# Editing a minibinder against a HIT family protein

The starting design was a 65-residue minibinder, modelled with one of its strands lying along a HIT family protein from Bacilli and its helices touching the target on either side.

Target sequence: MACIFCQPQPYVLENELAAAFYDLHPVSPGHLLIIPKAHYATYFDVPETTRTAMLTLLDQAKVMLDEARHPDGYNIGINVDAAAGQTVMHCHIHLIPRYHGDVPNPAGGIRKMLPHEAQ

Starting binder: REDYDAKVFERNGMYFIFIVKKEYVDKIGERPSDYADNIPFVAMSSDEDKAYEFALNVFEFYYLQ

Predicted structure:
Amino acid sequence: MACIFCQPQPYVLENELAAAFYDLHPVSPGHLLIIPKAHYATYFDVPETTRTAMLTLLDQAKVMLDEARHPDGYNIGINVDAAAGQTVMHCHIHLIPRYHGDVPNPAGGIRKMLPHEAQ
Amino acid sequence: REDYDAKVFERNGMYFIFIVKKEYVDKIGERPSDYADNIPFVAMSSDEDKAYEFALNVFEFYYLQ
């Protein structure tokens, strides 16, 4: 029971080396996680072939979500280590659908994760 | 589950399985995204049997626990 993402998850998409499932605590409708099937703690531990499989699956996940929800945009991000907010130490890509009006001022996107953007 | 059904679409060699509220199953035909609020989950695979397996797993995880 060391890694929860190594245990069975309700995958909705997969290929040989990667899989995707819905985030248990979604920040938007359709929020997906894409993971390597094998255990690698962070993105930088993931071999190149597995990274390629994850990105291929990410593209397929976008097609799937476009068909089901037609989002107006996406944020794609990876938290690497605790300083960047990683809490499950099994690499996962966040694919976060965005919809017009979901926040008052979306400009800047991921830059807003740090308050220095007060500019 | 009694409140939800699975609807299958095939497009460009990909099978989409939509978990949808029963009263909307017949309405999502051409553009499922028009009914997105009534489609909590979607699964996809190039293998139809796998797509159904994914839909069942998602349904069991969220509705039959």
């Amino acid at each position: 029971m060391a890694c929860i993402f190594c245990q069975p998850q309700p995958y909705v998409l997969e290929n040989e080396l990667a899989a995707a499932f819905y985030d248990l605590h979604p920040v938007s409708p359709g929020h997906l996680l894409i993971i390597p099937k094998a255990h690698y703690a962070t993105y930088f531990d993931v071999p190149e072939t597995t990274r390629t499989a994850m990105l291929t699956l990410l593209d397929q996940a976008k097609v799937m979500l476009d068909e089901a929800r037609h989002p107006d945009g996406y944020n794609i991000g990876i938290n690497v280590d605790a300083a960047a907010g990683q809490t499950v130490m099994h690499c996962h890509i966040h694919l976060i659908p965005r919809y017009h009006g979901d926040v008052p001022n979306p400009a800047g996107g991921i830059r807003k994760m740090l308050p220095h953007e007060a500019q | 589950r009694e409140d939800y059904d699975a609807k299958v679409f095939e497009r460009n060699g990909m099978y989409f399985i939509f978990i949808v509220k029963k009263e909307y199953v017949d309405k999502i035909g051409e553009r499922p995204s028009d009914y997105a609020d009534n489609i909590p989950f979607v699964a996809m695979s190039s293998d139809e049997d796998k797509a159904y397996e994914f839909a069942l797993n998602v349904f069991e995880f969220y509705y039959l626990q």

Every effect on binding described here comes from a calculation rather than an experiment, as does every structure.

On the binder's third strand, Val42 and Met44 made backbone hydrogen bonds to target Tyr22 and Val12, respectively, and both leaned on target Met64. Binder Phe16 and Phe18 rested against the target helix carrying that methionine, while binder Arg11 formed a salt bridge with its Glu67. The binder's second helix met target Arg69 and His70, and its third covered the target from Pro10 to Glu14.

## Step 1: Position 40

Against the starting design, the variant with alanine in place of Pro40 won on predicted affinity by a wide margin and became the running best.

Proline had only grazed target Arg69, and alanine made no steady contact at this stage, though binder Ile39 now reached target Ala68 and binder Val58 left target Val12. Proline restricts the backbone and lacks an amide hydrogen, so its removal may have let the strand settle better.

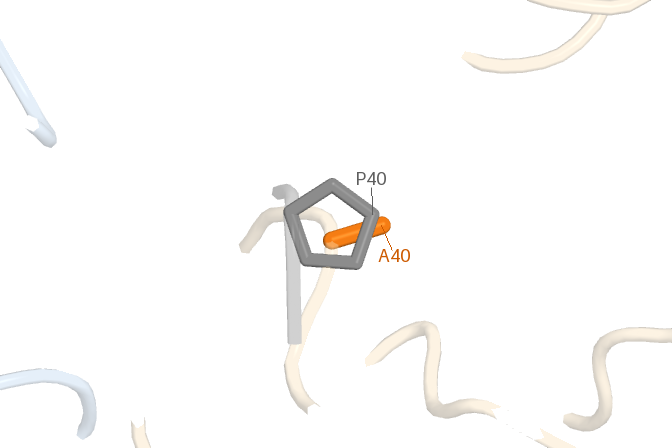
Alanine in place of Pro40, with the old side chain gray and the new one orange; target residues, blue in other close-ups, are too distant to appear. The close-ups each come from a single predicted structure, whose polar contacts are dashed; the text counts only contacts that most of the models share.

## Step 2: Positions 33 and 61

As far as predicted binding went, tyrosine in place of Ser33 with leucine in place of Phe61 was strongly detrimental.

Ser33 had nestled against target Arg69 and His70, sharing a backbone hydrogen bond with Glu67, while Phe61 had covered target Pro10. The variant could not be placed reliably on the target. Tyrosine may have crowded a tight spot, but either edit could have been responsible.

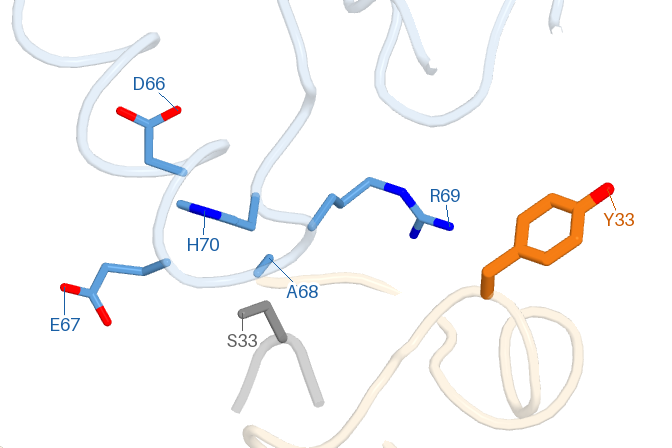
Tyrosine in place of Ser33, overlaid on the earlier pose beside target Glu67, Arg69 and His70.

## Step 3: Positions 11 and 44

With leucine in place of Arg11 and histidine in place of Met44, the binder was predicted to be a much looser partner.

No dependable binding arrangement emerged. Leucine could not reproduce arginine's salt bridge to target Glu67, and polar histidine may have fitted poorly where methionine had lain among target Leu13, Gln60 and Met64.

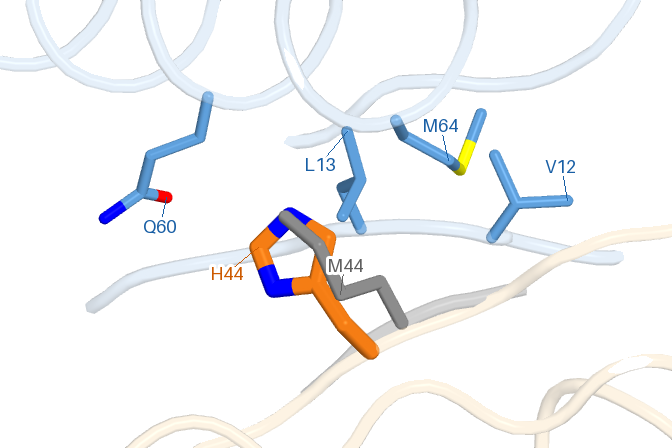
Histidine in place of Met44, with target Val12, Leu13, Gln60 and Met64.

## Step 4: Position 54

Against the running best, methionine in place of Phe54 lost heavily on computed affinity.

The ring had spanned target Tyr11, Val12, Leu13 and Glu14, and methionine kept all but Glu14. That small difference hardly explained so large a loss, although a flexible, unbranched chain may have been harder to hold in position.

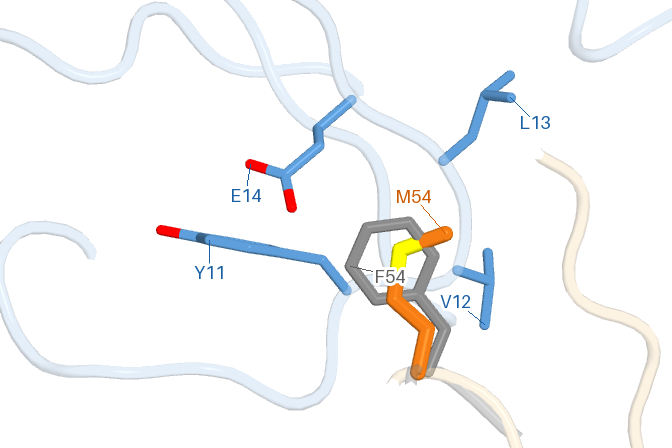
Methionine in place of Phe54, beside target Tyr11 through Glu14.

## Step 5: Positions 38 and 58

For modelled binding, glutamate in place of Asn38 with threonine in place of Val58 was beneficial, and both were carried forward.

Valine had simply touched target Pro10. Threonine, similar in size but bearing a hydroxyl, hydrogen-bonded to that residue's backbone and met target Val12. Binder Tyr62 also reached target Leu24, while binder Lys50 lost its salt bridge to target Glu14. Position 38 made no steady contact before or after. The hydrogen bond was a plausible cause of the gain, though neither edit was tested alone.

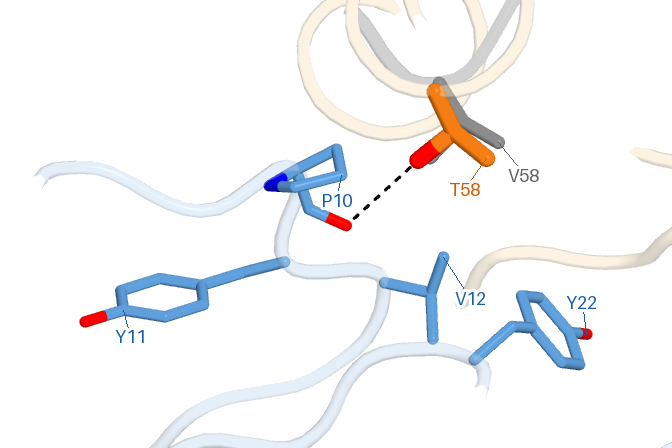
Threonine in place of Val58, with target Pro10, Tyr11, Val12 and Tyr22.

## Step 6: Position 54

Asparagine in place of Phe54 made the binder a far looser partner in the prediction.

Of the ring's contacts along the target, only Tyr11 survived. A short polar side chain probably could not cover the greasy surface of target Val12 and Leu13. The salt bridge from binder Lys50 to target Glu14 returned without making up the difference.

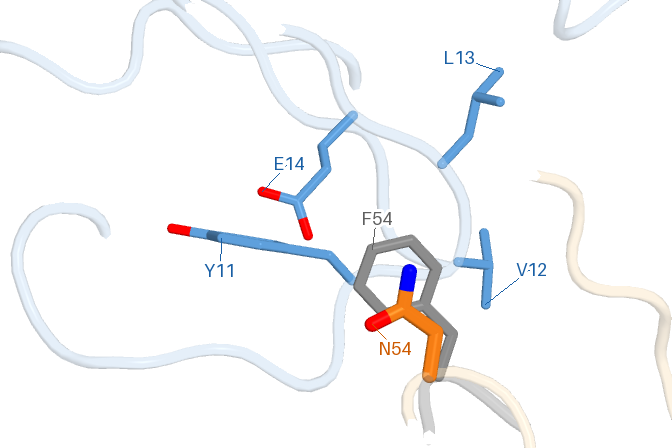
Asparagine in place of Phe54, beside target Tyr11 through Glu14.

## Step 7: Positions 16 and 42

The variant with tyrosine in place of Phe16 and phenylalanine in place of Val42 fell far behind the running best on predicted affinity.

Phe16 had touched target Met64 and Glu67, and Val42 had sat against target Met64 and Ala68. Both edits added bulk against the same helix, which may explain why the complex could no longer be modelled with confidence.

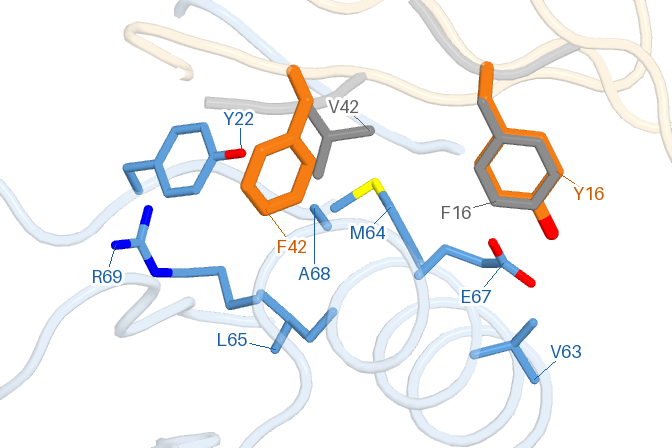
Phenylalanine in place of Val42 and tyrosine in place of Phe16, near target Tyr22, Met64, Glu67 and Ala68.

## Step 8: Positions 54 and 62

As far as computed binding went, asparagine in place of Phe54 with methionine in place of Tyr62 was very harmful.

Asparagine hydrogen-bonded to the backbone of target Tyr11 but again gave up Val12, Leu13 and Glu14. Methionine touched target Tyr22, whereas tyrosine had bonded to its backbone and touched Leu24. Binder Thr58 also lost its hydrogen bond. New contacts from binder Lys50 and Phe61 did not compensate.

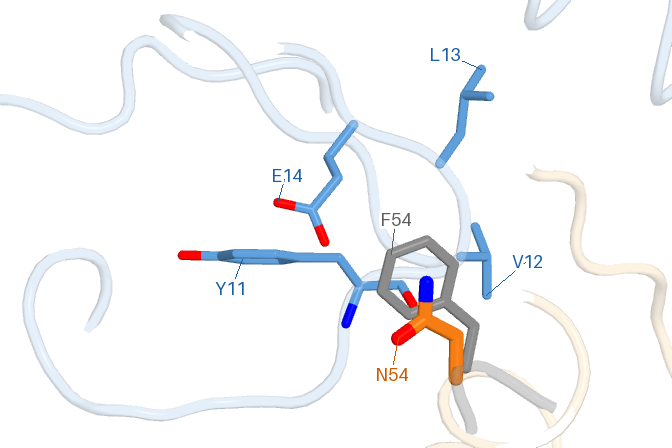
Asparagine in place of Phe54, with target Tyr11, Val12, Leu13 and Glu14.

## Step 9: Positions 14, 44 and 62

Given histidine in place of Met14 and valine in place of both Met44 and Tyr62, the binder was expected to hold the target much more loosely.

Its placement became uncertain. Met14 had only brushed target Gln60, but Met44 had reached target Leu13, Gln60 and Met64, and Tyr62 target Tyr22 and Leu24. Valine may have been too short for either role, though the edits' effects could not be separated.

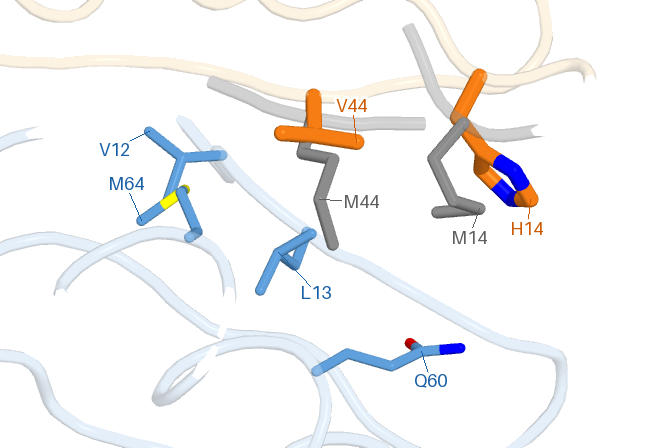
Valine in place of Met44 and histidine in place of Met14, near target Val12, Leu13, Gln60 and Met64.

## Step 10: Position 18

Against the running best, tryptophan in place of Phe18 lost badly on modelled affinity.

Phenylalanine had lain against target Glu67 and Ala68, and the variant found no convincing fit. Tryptophan is also aromatic, but its larger double ring may have lacked room against the helix.

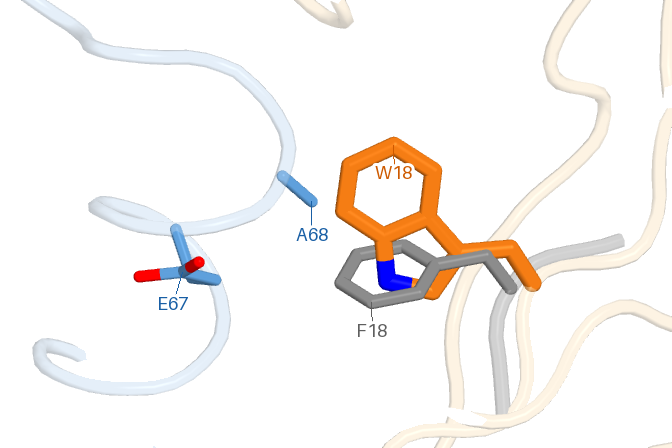
Tryptophan in place of Phe18, with target Glu67 and Ala68.

## Step 11: Positions 9, 14 and 62

Leucine in place of Phe9, lysine in place of Met14 and phenylalanine in place of Tyr62 were together beneficial for predicted binding. All joined the running best.

Position 9 still made no steady contact, and position 14 still only skimmed target Gln60. Phe62, lacking tyrosine's hydroxyl, traded the hydrogen bond to target Tyr22 for packing against that residue, and kept target Leu24. A nonpolar ring may have suited this patch better, but the gain belonged to the set.

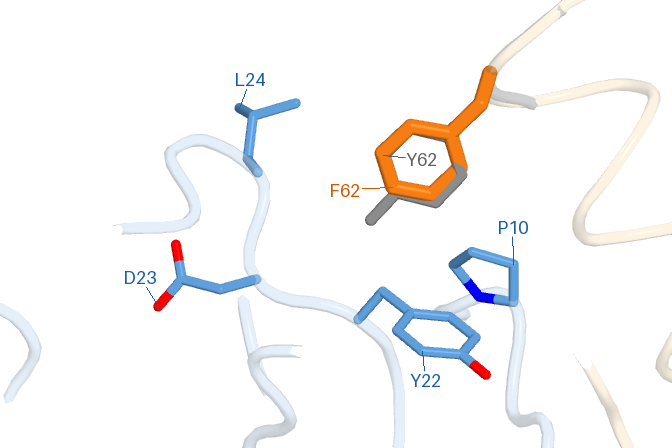
Phenylalanine in place of Tyr62, with target Pro10, Tyr22, Asp23 and Leu24.

## Step 12: Position 44

With tryptophan in place of Met44, the binder became a far looser partner in the calculation.

No trustworthy complex resulted. Methionine's slender, flexible chain had fitted among target Leu13, Gln60 and Met64, where a large rigid ring probably could not. The earlier histidine and valine variants were consistent with a need for that shape, although both carried other edits.

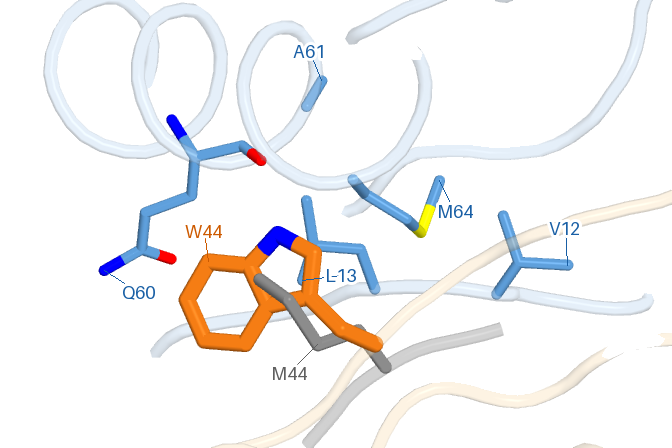
Tryptophan in place of Met44, overlaid on the earlier pose near target Leu13, Gln60 and Met64.

## Step 13: Position 58

Leucine in place of Thr58 trailed the running best by a long way on predicted affinity.

Leucine kept target Val12 and reached Tyr22 but could not hydrogen-bond to Pro10. Binder Phe62 also lost target Tyr22 and Leu24, although binder Phe61 picked up the latter. The longer side chain seemed both to sacrifice a polar anchor and to disturb its neighbor.

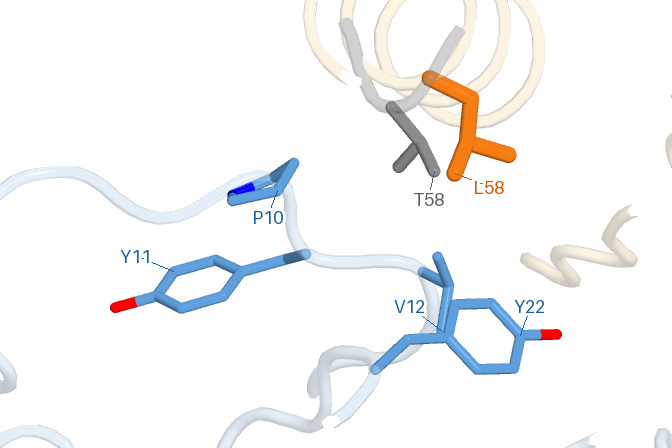
Leucine in place of Thr58, with target Pro10, Tyr11, Val12 and Tyr22.

## Step 14: Position 54

As far as modelled binding went, leucine in place of Phe54 was roughly neutral, and phenylalanine stayed.

Leucine retained only target Tyr11 and Val12, while binder Phe16, Lys50 and Thr58 gained contacts with target Val63, Glu14 and Pro10, respectively. Methionine had kept more of the ring's contacts yet fared poorly, so coverage alone was no explanation. Leucine's branched, nonpolar shape may have mattered, as may the edits adopted in between.

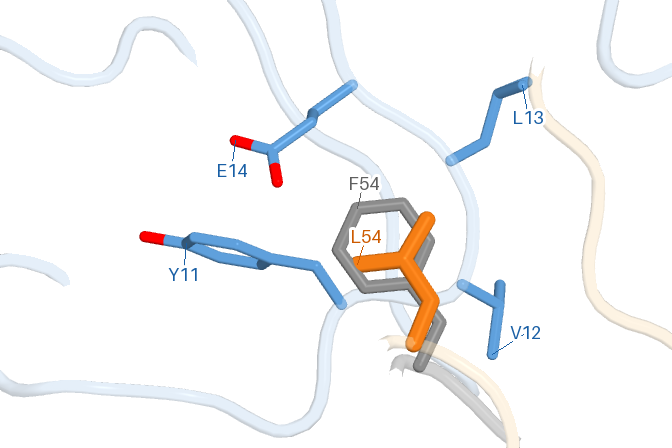
Leucine in place of Phe54, beside target Tyr11 through Glu14.

## Step 15: Position 50

Arginine in place of Lys50 left the binder an essentially unchanged partner in the prediction and was not kept.

Lysine had only glancing contact with target Glu14, whereas arginine formed a salt bridge with it. Pairing charges means giving up some of their contact with water, which may have cancelled the benefit.

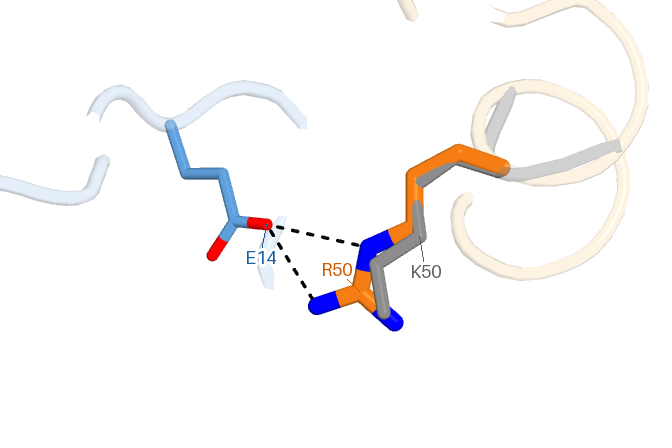
Arginine in place of Lys50, with target Glu14.

## Step 16: Positions 39 and 41

Against the running best, glutamate in place of Ile39 with tryptophan in place of Phe41 lost heavily on computed affinity.

Ile39 had touched target Ala68 and bonded through its backbone to Arg69, while Phe41 had rested on target Tyr22. The variant's position was unresolved. A charge at a nonpolar contact, an oversized ring, or both could have been the cause.

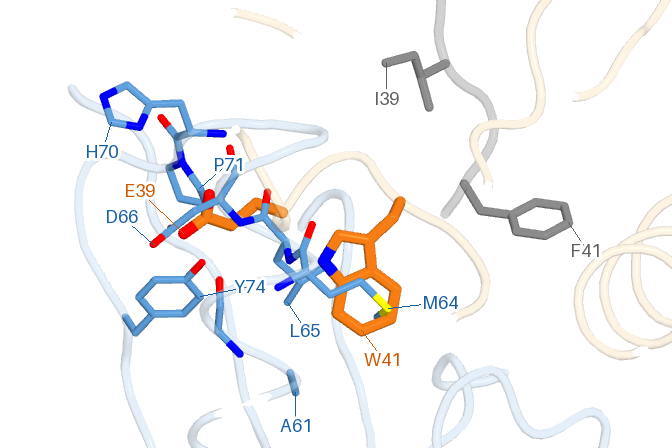
Glutamate in place of Ile39 and tryptophan in place of Phe41, overlaid on the earlier pose near target Met64, Leu65 and His70.

## Step 17: Positions 11, 41 and 43

Lysine in place of Arg11, methionine in place of Phe41 and valine in place of Ala43 were together strongly detrimental to predicted binding.

Each kept its target partner: Glu67, Tyr22 and Val12, respectively. Elsewhere, binder Phe61 took over target Leu24 from binder Phe62, and binder Pro32 and Thr58 gained contacts. These shifts did not explain the size of the loss.

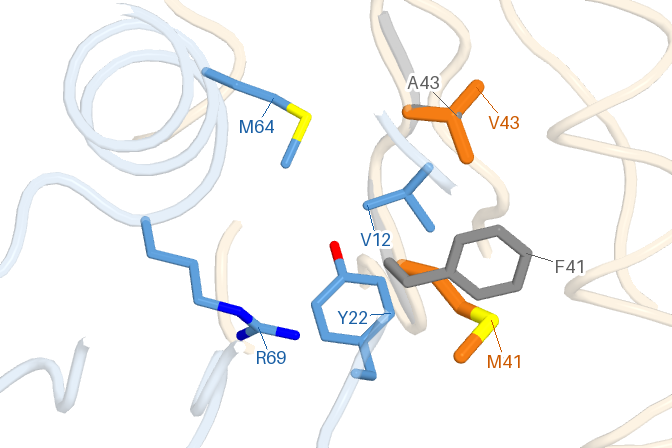
Valine in place of Ala43 and methionine in place of Phe41, with target Val12, Tyr22, Met64 and Arg69.

## Step 18: Positions 36 and 39

With tryptophan in place of both Ala36 and Ile39, the binder was expected to be a much looser partner.

Both original residues had made backbone hydrogen bonds to target Arg69, with alanine tucked against it and isoleucine against target Ala68. The variant could not be reliably positioned, perhaps because the bulky rings prevented so close an approach.

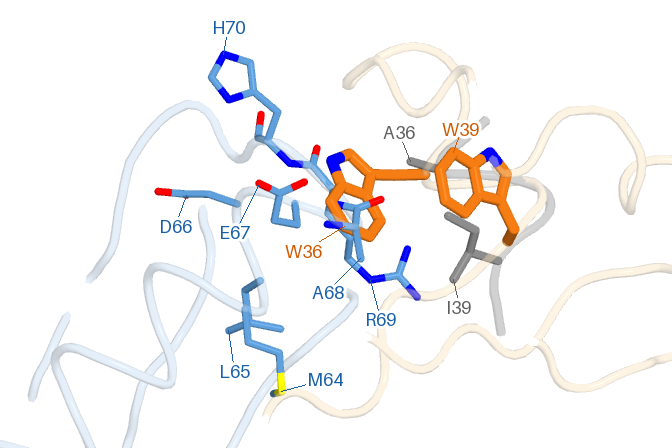
Tryptophan in place of Ala36 and Ile39, overlaid on the earlier pose beside target Met64 through His70.

## Step 19: Positions 32 and 62

The variant with asparagine in place of Pro32 and tyrosine in place of Phe62 fell far short of the running best on predicted affinity.

Its binding arrangement was unclear. Pro32 had only grazed target Glu67 and Ala68, while Phe62 had covered target Tyr22 and Leu24. Earlier designs had accommodated Tyr62, so proline's rigidity may have been helping to shape the second helix, though that edit was never isolated.

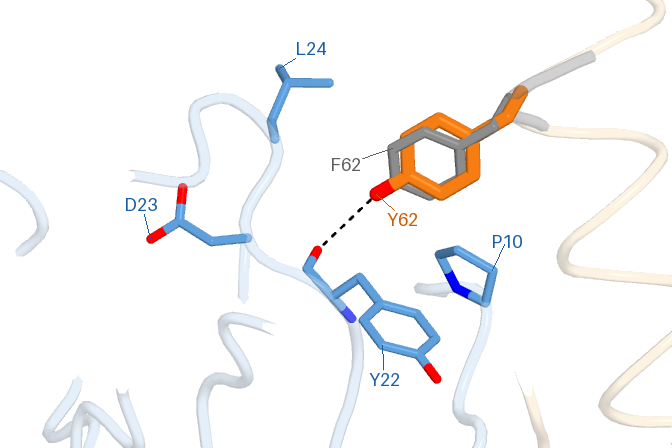
Tyrosine in place of Phe62, with target Pro10, Tyr22, Asp23 and Leu24.

## The final design and what the target wants

The best design came from step 11 and was predicted to bind far better than the start. It carried Leu9, Lys14, Glu38, Ala40, Thr58 and Phe62, and in its final model the Ala40 backbone hydrogen-bonded to target Arg69.

Final binder: REDYDAKVLERNGKYFIFIVKKEYVDKIGERPSDYADEIAFVAMSSDEDKAYEFALNTFEFFYLQ

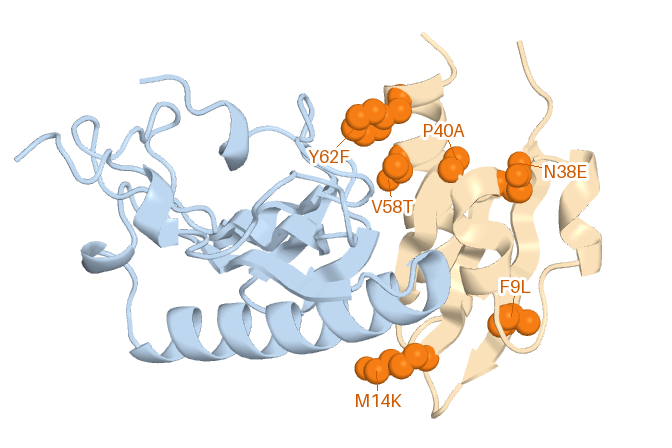
The whole final complex, with the target pale blue, the binder pale orange and the side chains that differ from the start as orange spheres.

The predictions favored a binder whose backbone came close enough to hydrogen-bond with target Val12, Tyr22, Glu67 and Arg69. On the binder's third strand, that meant alanine rather than proline at position 40 and a slender methionine at 44, with Phe41, Val42 and Ala43 between them. Around the target helix, the best design kept binder Arg11 for its salt bridge, Phe16, Phe18 and Ile39 for nonpolar contact, and compact Pro32, Ser33 and Ala36, although most of these were tested only in combination.

On the binder's third helix, the predictions favored phenylalanine or leucine at position 54, a small hydrogen-bonding threonine at 58 and, less certainly, phenylalanines at 61 and 62. They argued against tryptophan at 18 or 44, methionine or asparagine at 54, leucine at 58, and added bulk against the target helix generally. A salt bridge to target Glu14 offered no clear predicted gain.